User: What surface does this nanobody cover on its target, a plasmid stabilization protein from Collinsella sp. An2?

Target: MPCVWKRRVPSCIAPLQLRKPILRRAVSCLPGMPSVRRASVMAANVYLTQTALRERDHILSYLAESVGNVSAAASVLDDLDRLIEVLEAFPLSYRVSEDEALAARELRVAPCGRYLVLYRVIGDDVYLEHMFHGSQDYARLV

Starting nanobody: DVQLVESGGGLVQPGGSLRLSCAASESILRMSVMAWYRQGPGEQRELVAVILSPGILRYADSVKGRFTISRDNAKNMVYLLMSNLRPEDTAVYYCNRYKKGPWGQGTQVTVSS

Structure prediction before any mutation:
């Protein structure tokens, strides 16, 4: 099983939270017989790009300020937190987009309540790049 | 398991100021909607302020313009700066995730001449 090179990292990345000094776990390239118990040590780091952060905050401001519904805004953050937990454990949980332009960029589409998150996996890391309402024609917006 | 500890309360004269602090035991603050609540004598706990992100804040009408909520995710802290305090602000103040429990012990604020 080959080890993959990390080829690209988006240039505008903010840490999702306070980062502890990372003792990176050694990731061994093992031939084909994974142990069931080893899956839990392969957690990914999840980052939001500056674009994703701006799009998230636009949604929150609309819900909390324009609509006046703090509970709806809080639910968006709860849904995003749950998605991040899934992606930390299982980065490949959602398929690459069926849209040809997004697929060429290896963007995956994850549901997040009534919203969608576009993300990419680069090496051991997950980059959340966009967040849109599920009714938007998001392929034309990226 | 997250623990939230409130501090910074005390006795203050009307018109005075206090800054309340809320320390979280871990970094759940990054995505959590944080809020301050208060409970006066014989009253139900009421929402005072909510912070979703640094620029997205909400306040109860009774404290708008006098109180400021903020957060410092690097320190896992949430703050409530209270200015121009009034006797009706006397309460135990609690910090928590918005619409979540359980509750800590809170911090007592007493505004009295």
């Amino acid at each position: 099983m080959p080890c993959v090179w990390k080829r690209r990292v988006p240039s505008c990345i903010a840490p999702l939270q306070l980062r502890k000094p990372i003792l990176r776990r050694a990731v061994s390239c093992l031939p084909g017989m994974p142990s069931v118990r080893r899956a839990s040590v392969m957690a990914a780091n999840v980052y939001l790009t500056q674009t994703a952060l701006r799009e998230r905050d636009h949604i929150l401001s609309y819900l909390a300020e324009s609509v006046g519904n703090v509970s709806a805004a809080a639910s968006v953050l709860d849904d995003l937190d749950r998605l991040i937990e899934v992606l930390e454990a299982f980065p490949l949980s959602y398929r690459v987009s069926e849209d040809e332009a997004l697929a060429a960029r290896e963007l995956r589409v994850a549901p997040c309540g009534r919203y969608l998150v576009l993300y990419r996996v680069i090496g051991d890391d997950v980059y959340l790049e966009h967040m849109f309402h599920g009714s938007q024609d998001y392929a034309r917006l990226v | 398991d997250v623990q939230l500890v409130e501090s910074g309360g005390g006795l203050v004269q009307p018109g005075g100021s206090l800054r309340l602090s809320c320390a979280a035991s871990e970094s759940i603050l990054r995505m959590s909607v944080m809020a301050w609540y208060r409970q006066g004598p014989g009253e139900q706990r009421e929402l005072v302020a909510v912070i979703l992100s640094p620029g997205i804040l909400r306040y109860a009408d009774s404290v708008k313009g006098r109180f400021t909520i903020s957060r410092d995710n690097a320190k896992n802290m949430v703050y409530l700066l209270m200015s121009n305090l009034r006797p009706e602000d006397t309460a135990v103040y609690y910090c928590n995730r918005y619409k979540k429990g359980p509750w800590g012990q809170g911090t007592q604020v007493t505004v009295s001449s």

Reply: It covers a largely helical face, where the target's Leu60, Val70, Ala73, Ala74 and Leu77 lie alongside acidic Asp57, Glu65 and Asp81. Every structure and binding outcome here is computed, not measured. Numbering is sequential along each chain, rather than by an antibody scheme.

User: Does Met31Arg, in the binder's CDR1, improve binding, or is it a liability?

Reply: It improves predicted binding and becomes the current lead. Methionine rests against the target's Leu80 and Asp81, whereas arginine forms a salt bridge with Asp81, plausibly a better match for that acid. The pose also shifts: binder Leu52 gains contact with target Ala74, and binder Arg30 loses its bridge to Glu88.

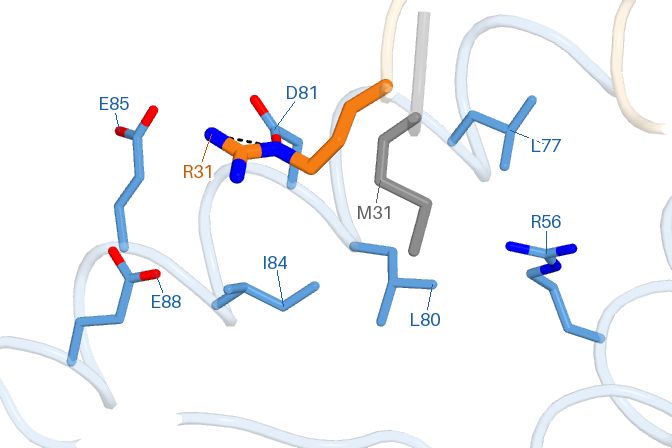
Met31Arg near target Leu80, Asp81 and Ile84, with the old side chain gray, the new one orange and target residues blue. Each close-up shows one of several predicted models, with close polar atoms joined by dashes; the text follows the consensus of the predictions, so the two can differ.

User: If the Ser53Thr+Gly55Arg variant were made, would it lose grip on the target?

Reply: No, its predicted grip tightens, making it the current lead. In CDR2, Thr53 only grazes the target's Arg56, Asp57 and Leu60, as serine does. Gly55 brushes target Glu65, while Arg55 finds no lasting partner. These contacts don't explain the gain.

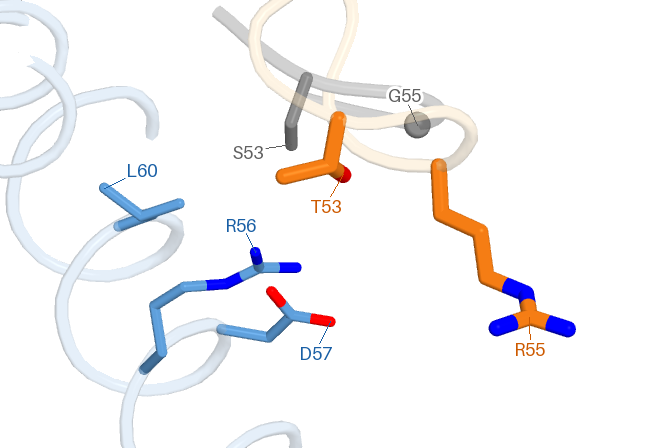
Ser53Thr+Gly55Arg, with target Arg56, Asp57 and Leu60.

User: How would you describe the impact of Arg58Ala on binding?

Reply: Negligible, most likely, so the lead stands. This CDR2 arginine lies against the target's Val70 and bridges to Glu65; alanine merely skims Val70. The bridge appears dispensable.

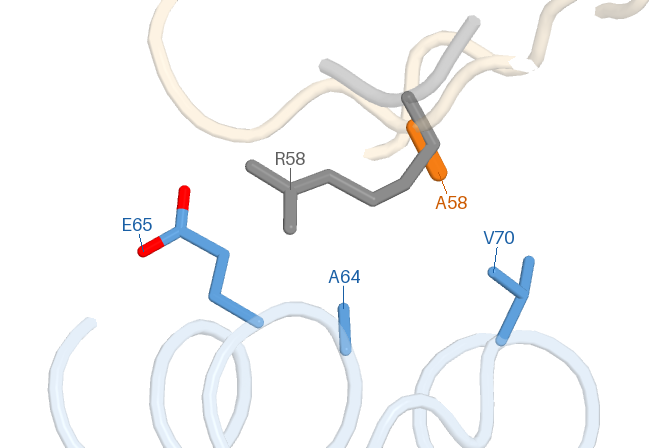
Arg58Ala beside target Ala64, Glu65 and Val70.

User: What's the likely effect of Arg30Ile+Tyr98Leu?

Reply: Likely a large loss in binding, with no reliable placement on the target. In the lead, Arg30 only brushes target Leu18, but CDR3's Tyr98 covers Val70, Ser71 and Ala74 and hydrogen-bonds to Ser71. Leucine lacks both ring and hydroxyl, which may matter, though the pairing prevents assigning blame.

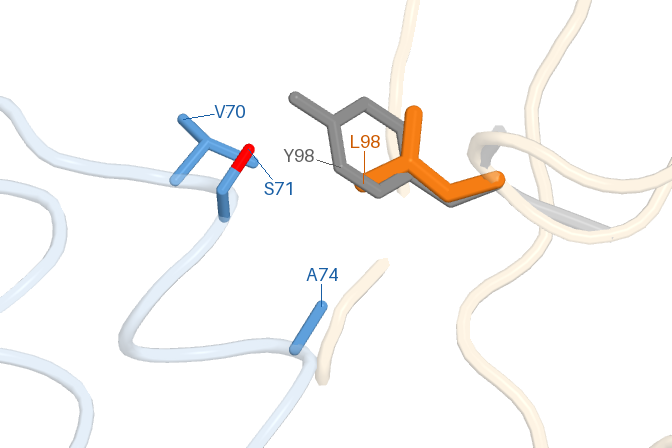
Tyr98Leu laid onto the earlier pose, with target Val70, Ser71 and Ala74.

User: Does Arg31Ser+Leu52Arg help or hurt?

Reply: It is predicted to hurt badly, leaving the pose uncertain. Serine gives up the arginine's contacts with target Asp81 and Ile84. Meanwhile, CDR2's Leu52, nestled against target Ala73, Ala74 and Leu77, becomes a charged residue facing a nonpolar patch. Either could be costly.

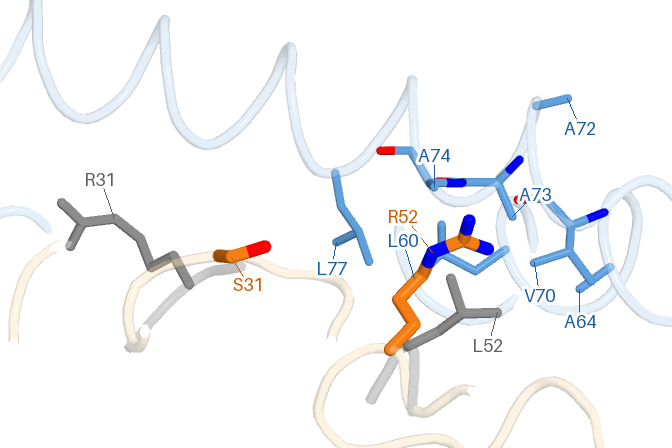
Arg31Ser+Leu52Arg laid onto the earlier pose, with target Ala73, Ala74 and Leu77.

User: Would a Leu52Tyr+Arg58Asn variant lose grip?

Reply: Yes, its predicted grip loosens sharply, and no dependable pose emerges. Asparagine removes the charge paired with target Glu65, but alanine does that harmlessly. Suspicion therefore falls on tyrosine crowding the target's Ala73, Ala74 and Leu77, although this trial doesn't isolate it.

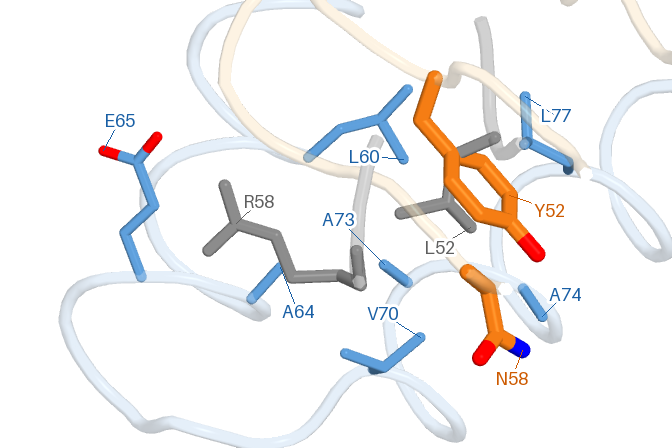
Leu52Tyr+Arg58Asn near target Glu65, Val70, Ala73 and Leu77.

User: What impact does Arg30Ser have?

Reply: A negative one, most likely, so it is dropped. Both side chains only graze the target's Leu18. Elsewhere, binder Leu52 loses contact with target Ala74, so the cost may be indirect.

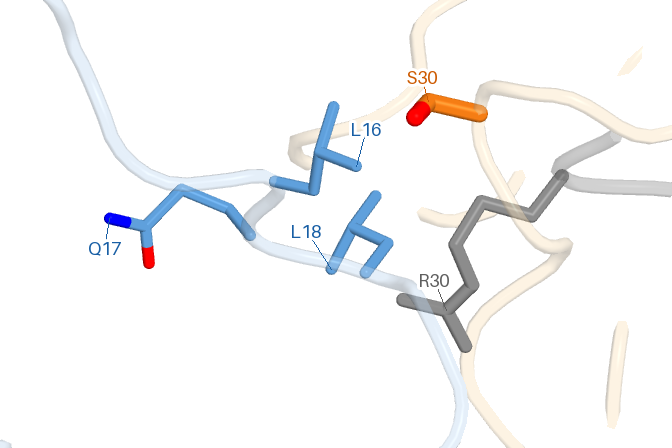
Arg30Ser beside target Leu16, Gln17 and Leu18.

User: What's the likely effect of Arg30Ile alone?

Reply: Likely a loss in binding. Isoleucine settles against the target's Gln17 and Leu18, making more contact than arginine, yet binder Leu52 again parts from target Ala74. The loss is milder than with Arg30Ile+Tyr98Leu, suggesting that replacing Tyr98 adds its own harm.

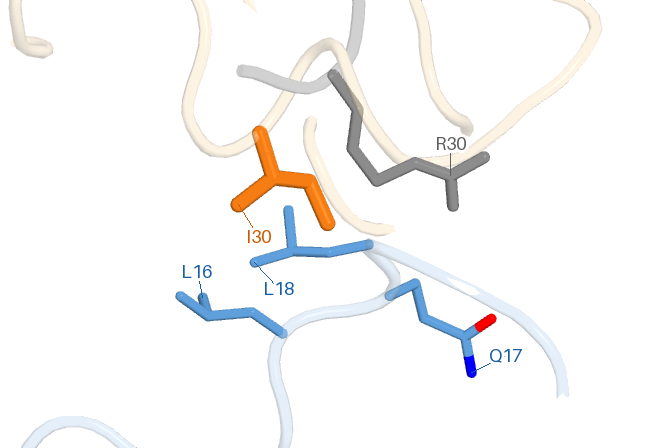
Arg30Ile beside target Leu16, Gln17 and Leu18.

User: Is Arg31Thr+Leu52Lys an improvement or a liability?

Reply: It's a severe predicted liability, with no trustworthy pose. Threonine cannot form a salt bridge with target Asp81, and lysine brings charge to the nonpolar patch around target Leu77. Their separate costs are unknown.

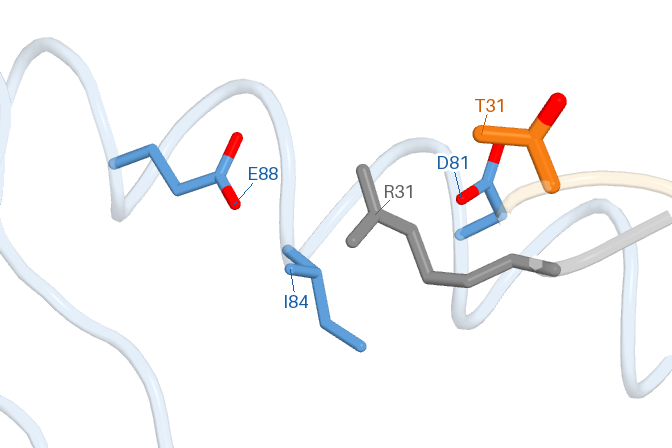
Arg31Thr laid onto the earlier pose, with target Asp81, Ile84 and Glu88.

User: If the Arg31Val variant were made, would its grip weaken?

Reply: Yes, greatly, according to the prediction. Arginine reaches target Asp81 and Ile84, while the short valine holds on to nothing. Binder Val50 also leaves target Val70, and Leu52 leaves Ala74 and Leu77. A long side chain here may help seat the whole binder.

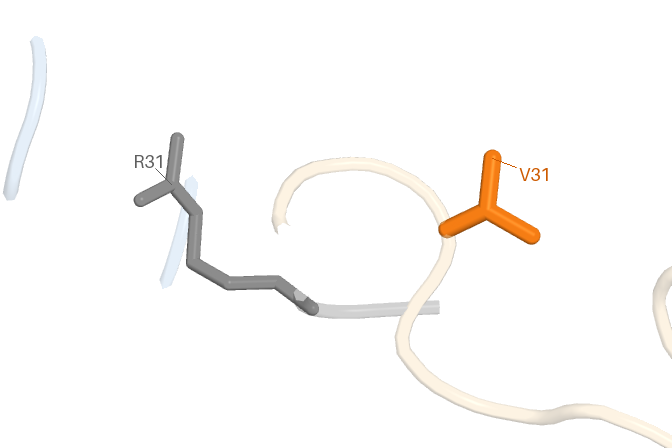
Arg31Val, with the old binder laid onto the new pose and no target residue close enough to draw.

User: How would you describe the impact of Ile56Val+Arg58Ser?

Reply: Positive, most likely, and this becomes the current lead. In CDR2, Val56 keeps isoleucine's contacts with target Asp57, Leu60 and Ser61. Ser58 gives up the Glu65 bridge and just skims target Ala64 and Val70. Binder Thr53 now meets target Arg56 and Leu77 and hydrogen-bonds to Asp57.

Smaller side chains may let the loop settle closer, though neither substitution earns the credit alone. Binder Val33 loses target Ala74 and Leu77, and Arg31 loses its Asp81 bridge, so that bridge is evidently not essential in this pose.

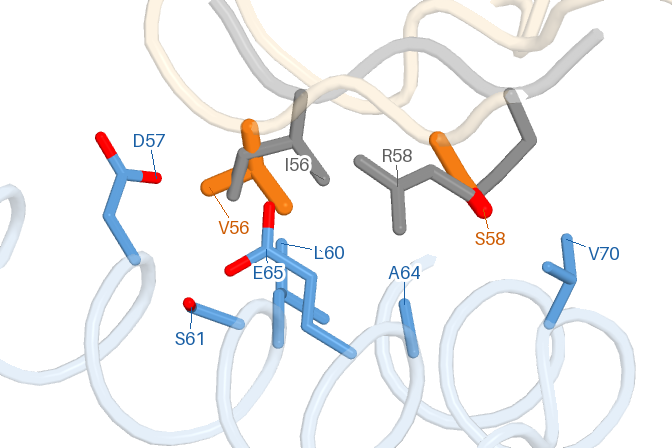
Ile56Val+Arg58Ser with target Asp57, Leu60, Ser61, Ala64, Glu65 and Val70.

User: What's the likely effect of Thr53Asp+Lys99Glu?

Reply: Likely a large loss in binding, without a credible pose. Aspartate puts a negative charge where threonine hydrogen-bonds to the target's Asp57, inviting repulsion. Glutamate reverses the charge of CDR3's Lys99, which hydrogen-bonds to target Ser71. Either or both may be responsible.

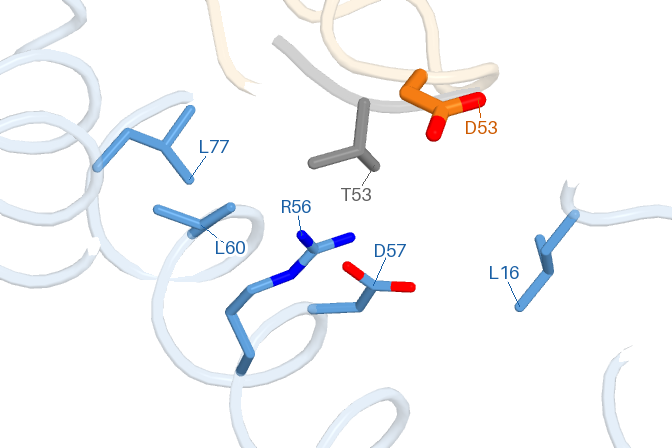
Thr53Asp near target Arg56, Asp57, Leu60 and Leu77.

User: Does Leu52Tyr by itself improve binding, or is it a liability?

Reply: It's a major predicted liability, and the binder's placement becomes unreliable. Leucine fits against the target's Ala73, Ala74 and Leu77, where a bulky ring with a polar tip probably cannot. This substitution alone is enough to upset the modelled interface.

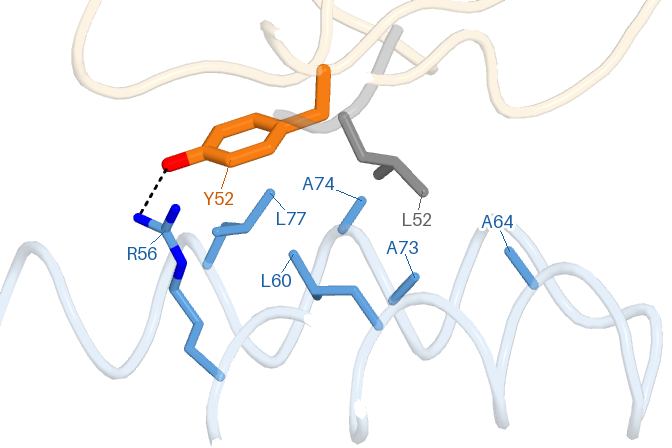
Leu52Tyr near target Leu60, Ala73, Ala74 and Leu77.

User: Would an Arg30Ser+Leu57Met variant lose grip?

Reply: No, its predicted grip stays about the same, and the lead is unchanged. Neither residue at binder position 30 holds a lasting contact, and both at CDR2 position 57 only brush target Glu65. The earlier cost of Arg30Ser may depend on the pose, or methionine may offset it.

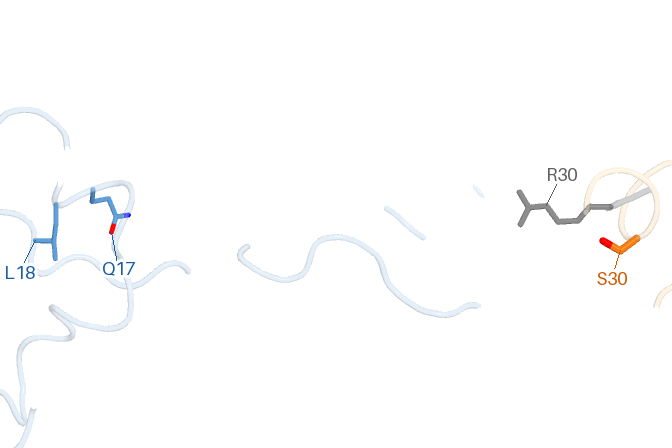
Arg30Ser near target Gln17 and Leu18.

User: How much impact does Ser58Ala have?

Reply: Very little, most likely, so serine stays. Both residues just skim the target's Ala64 and Val70, suggesting that the hydroxyl contributes little.

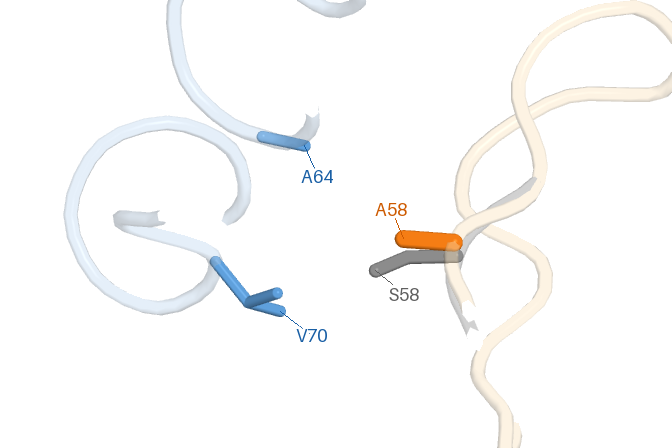
Ser58Ala beside target Ala64 and Val70.

User: What's the likely effect of Lys99Gln?

Reply: Likely no real change in binding, so lysine stays. The hydrogen bond to target Ser71 fades to a light touch, while binder Arg31 gains contact with target Leu18. Neither that bond nor the positive charge appears essential.

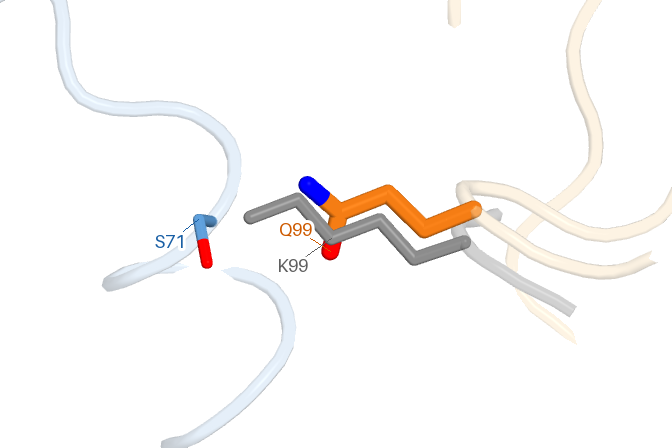
Lys99Gln beside target Ser71.

User: Which design comes out best overall?

Reply: The one carrying Met31Arg+Ser53Thr+Gly55Arg+Ile56Val+Arg58Ser. Its predicted binding is far better than the starting design's, and its interface is modelled with confidence.

Final nanobody: DVQLVESGGGLVQPGGSLRLSCAASESILRRSVMAWYRQGPGEQRELVAVILTPRVLSYADSVKGRFTISRDNAKNMVYLLMSNLRPEDTAVYYCNRYKKGPWGQGTQVTVSS

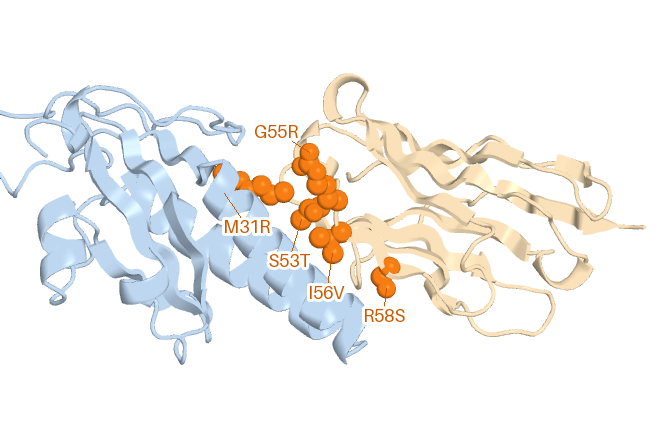
The whole final complex, with the target pale blue, the binder pale orange and side chains that differ from the start as orange spheres.

User: What does this target want from a binder?

Reply: The predictions favor compact CDR2 side chains fitted against its helices: Leu52 on the target's Ala73, Ala74 and Leu77, Val50 on Val70, and Val56 along Asp57, Leu60 and Ser61. The binder's Thr53 supplies a neutral hydrogen bond to target Asp57, while Tyr98 spreads its ring over Val70 and Ala74 and bonds to Ser71's backbone.

Arginine is favored at binder position 31, even though its salt bridge does not persist. Position 58 can be small, and position 99 accepts lysine or glutamine. Avoid tyrosine at 52 and valine at 31, and be wary of isoleucine at 30. Charge at 52, leucine at 98 and acids at 53 or 99 also look risky, although they appear only in paired substitutions.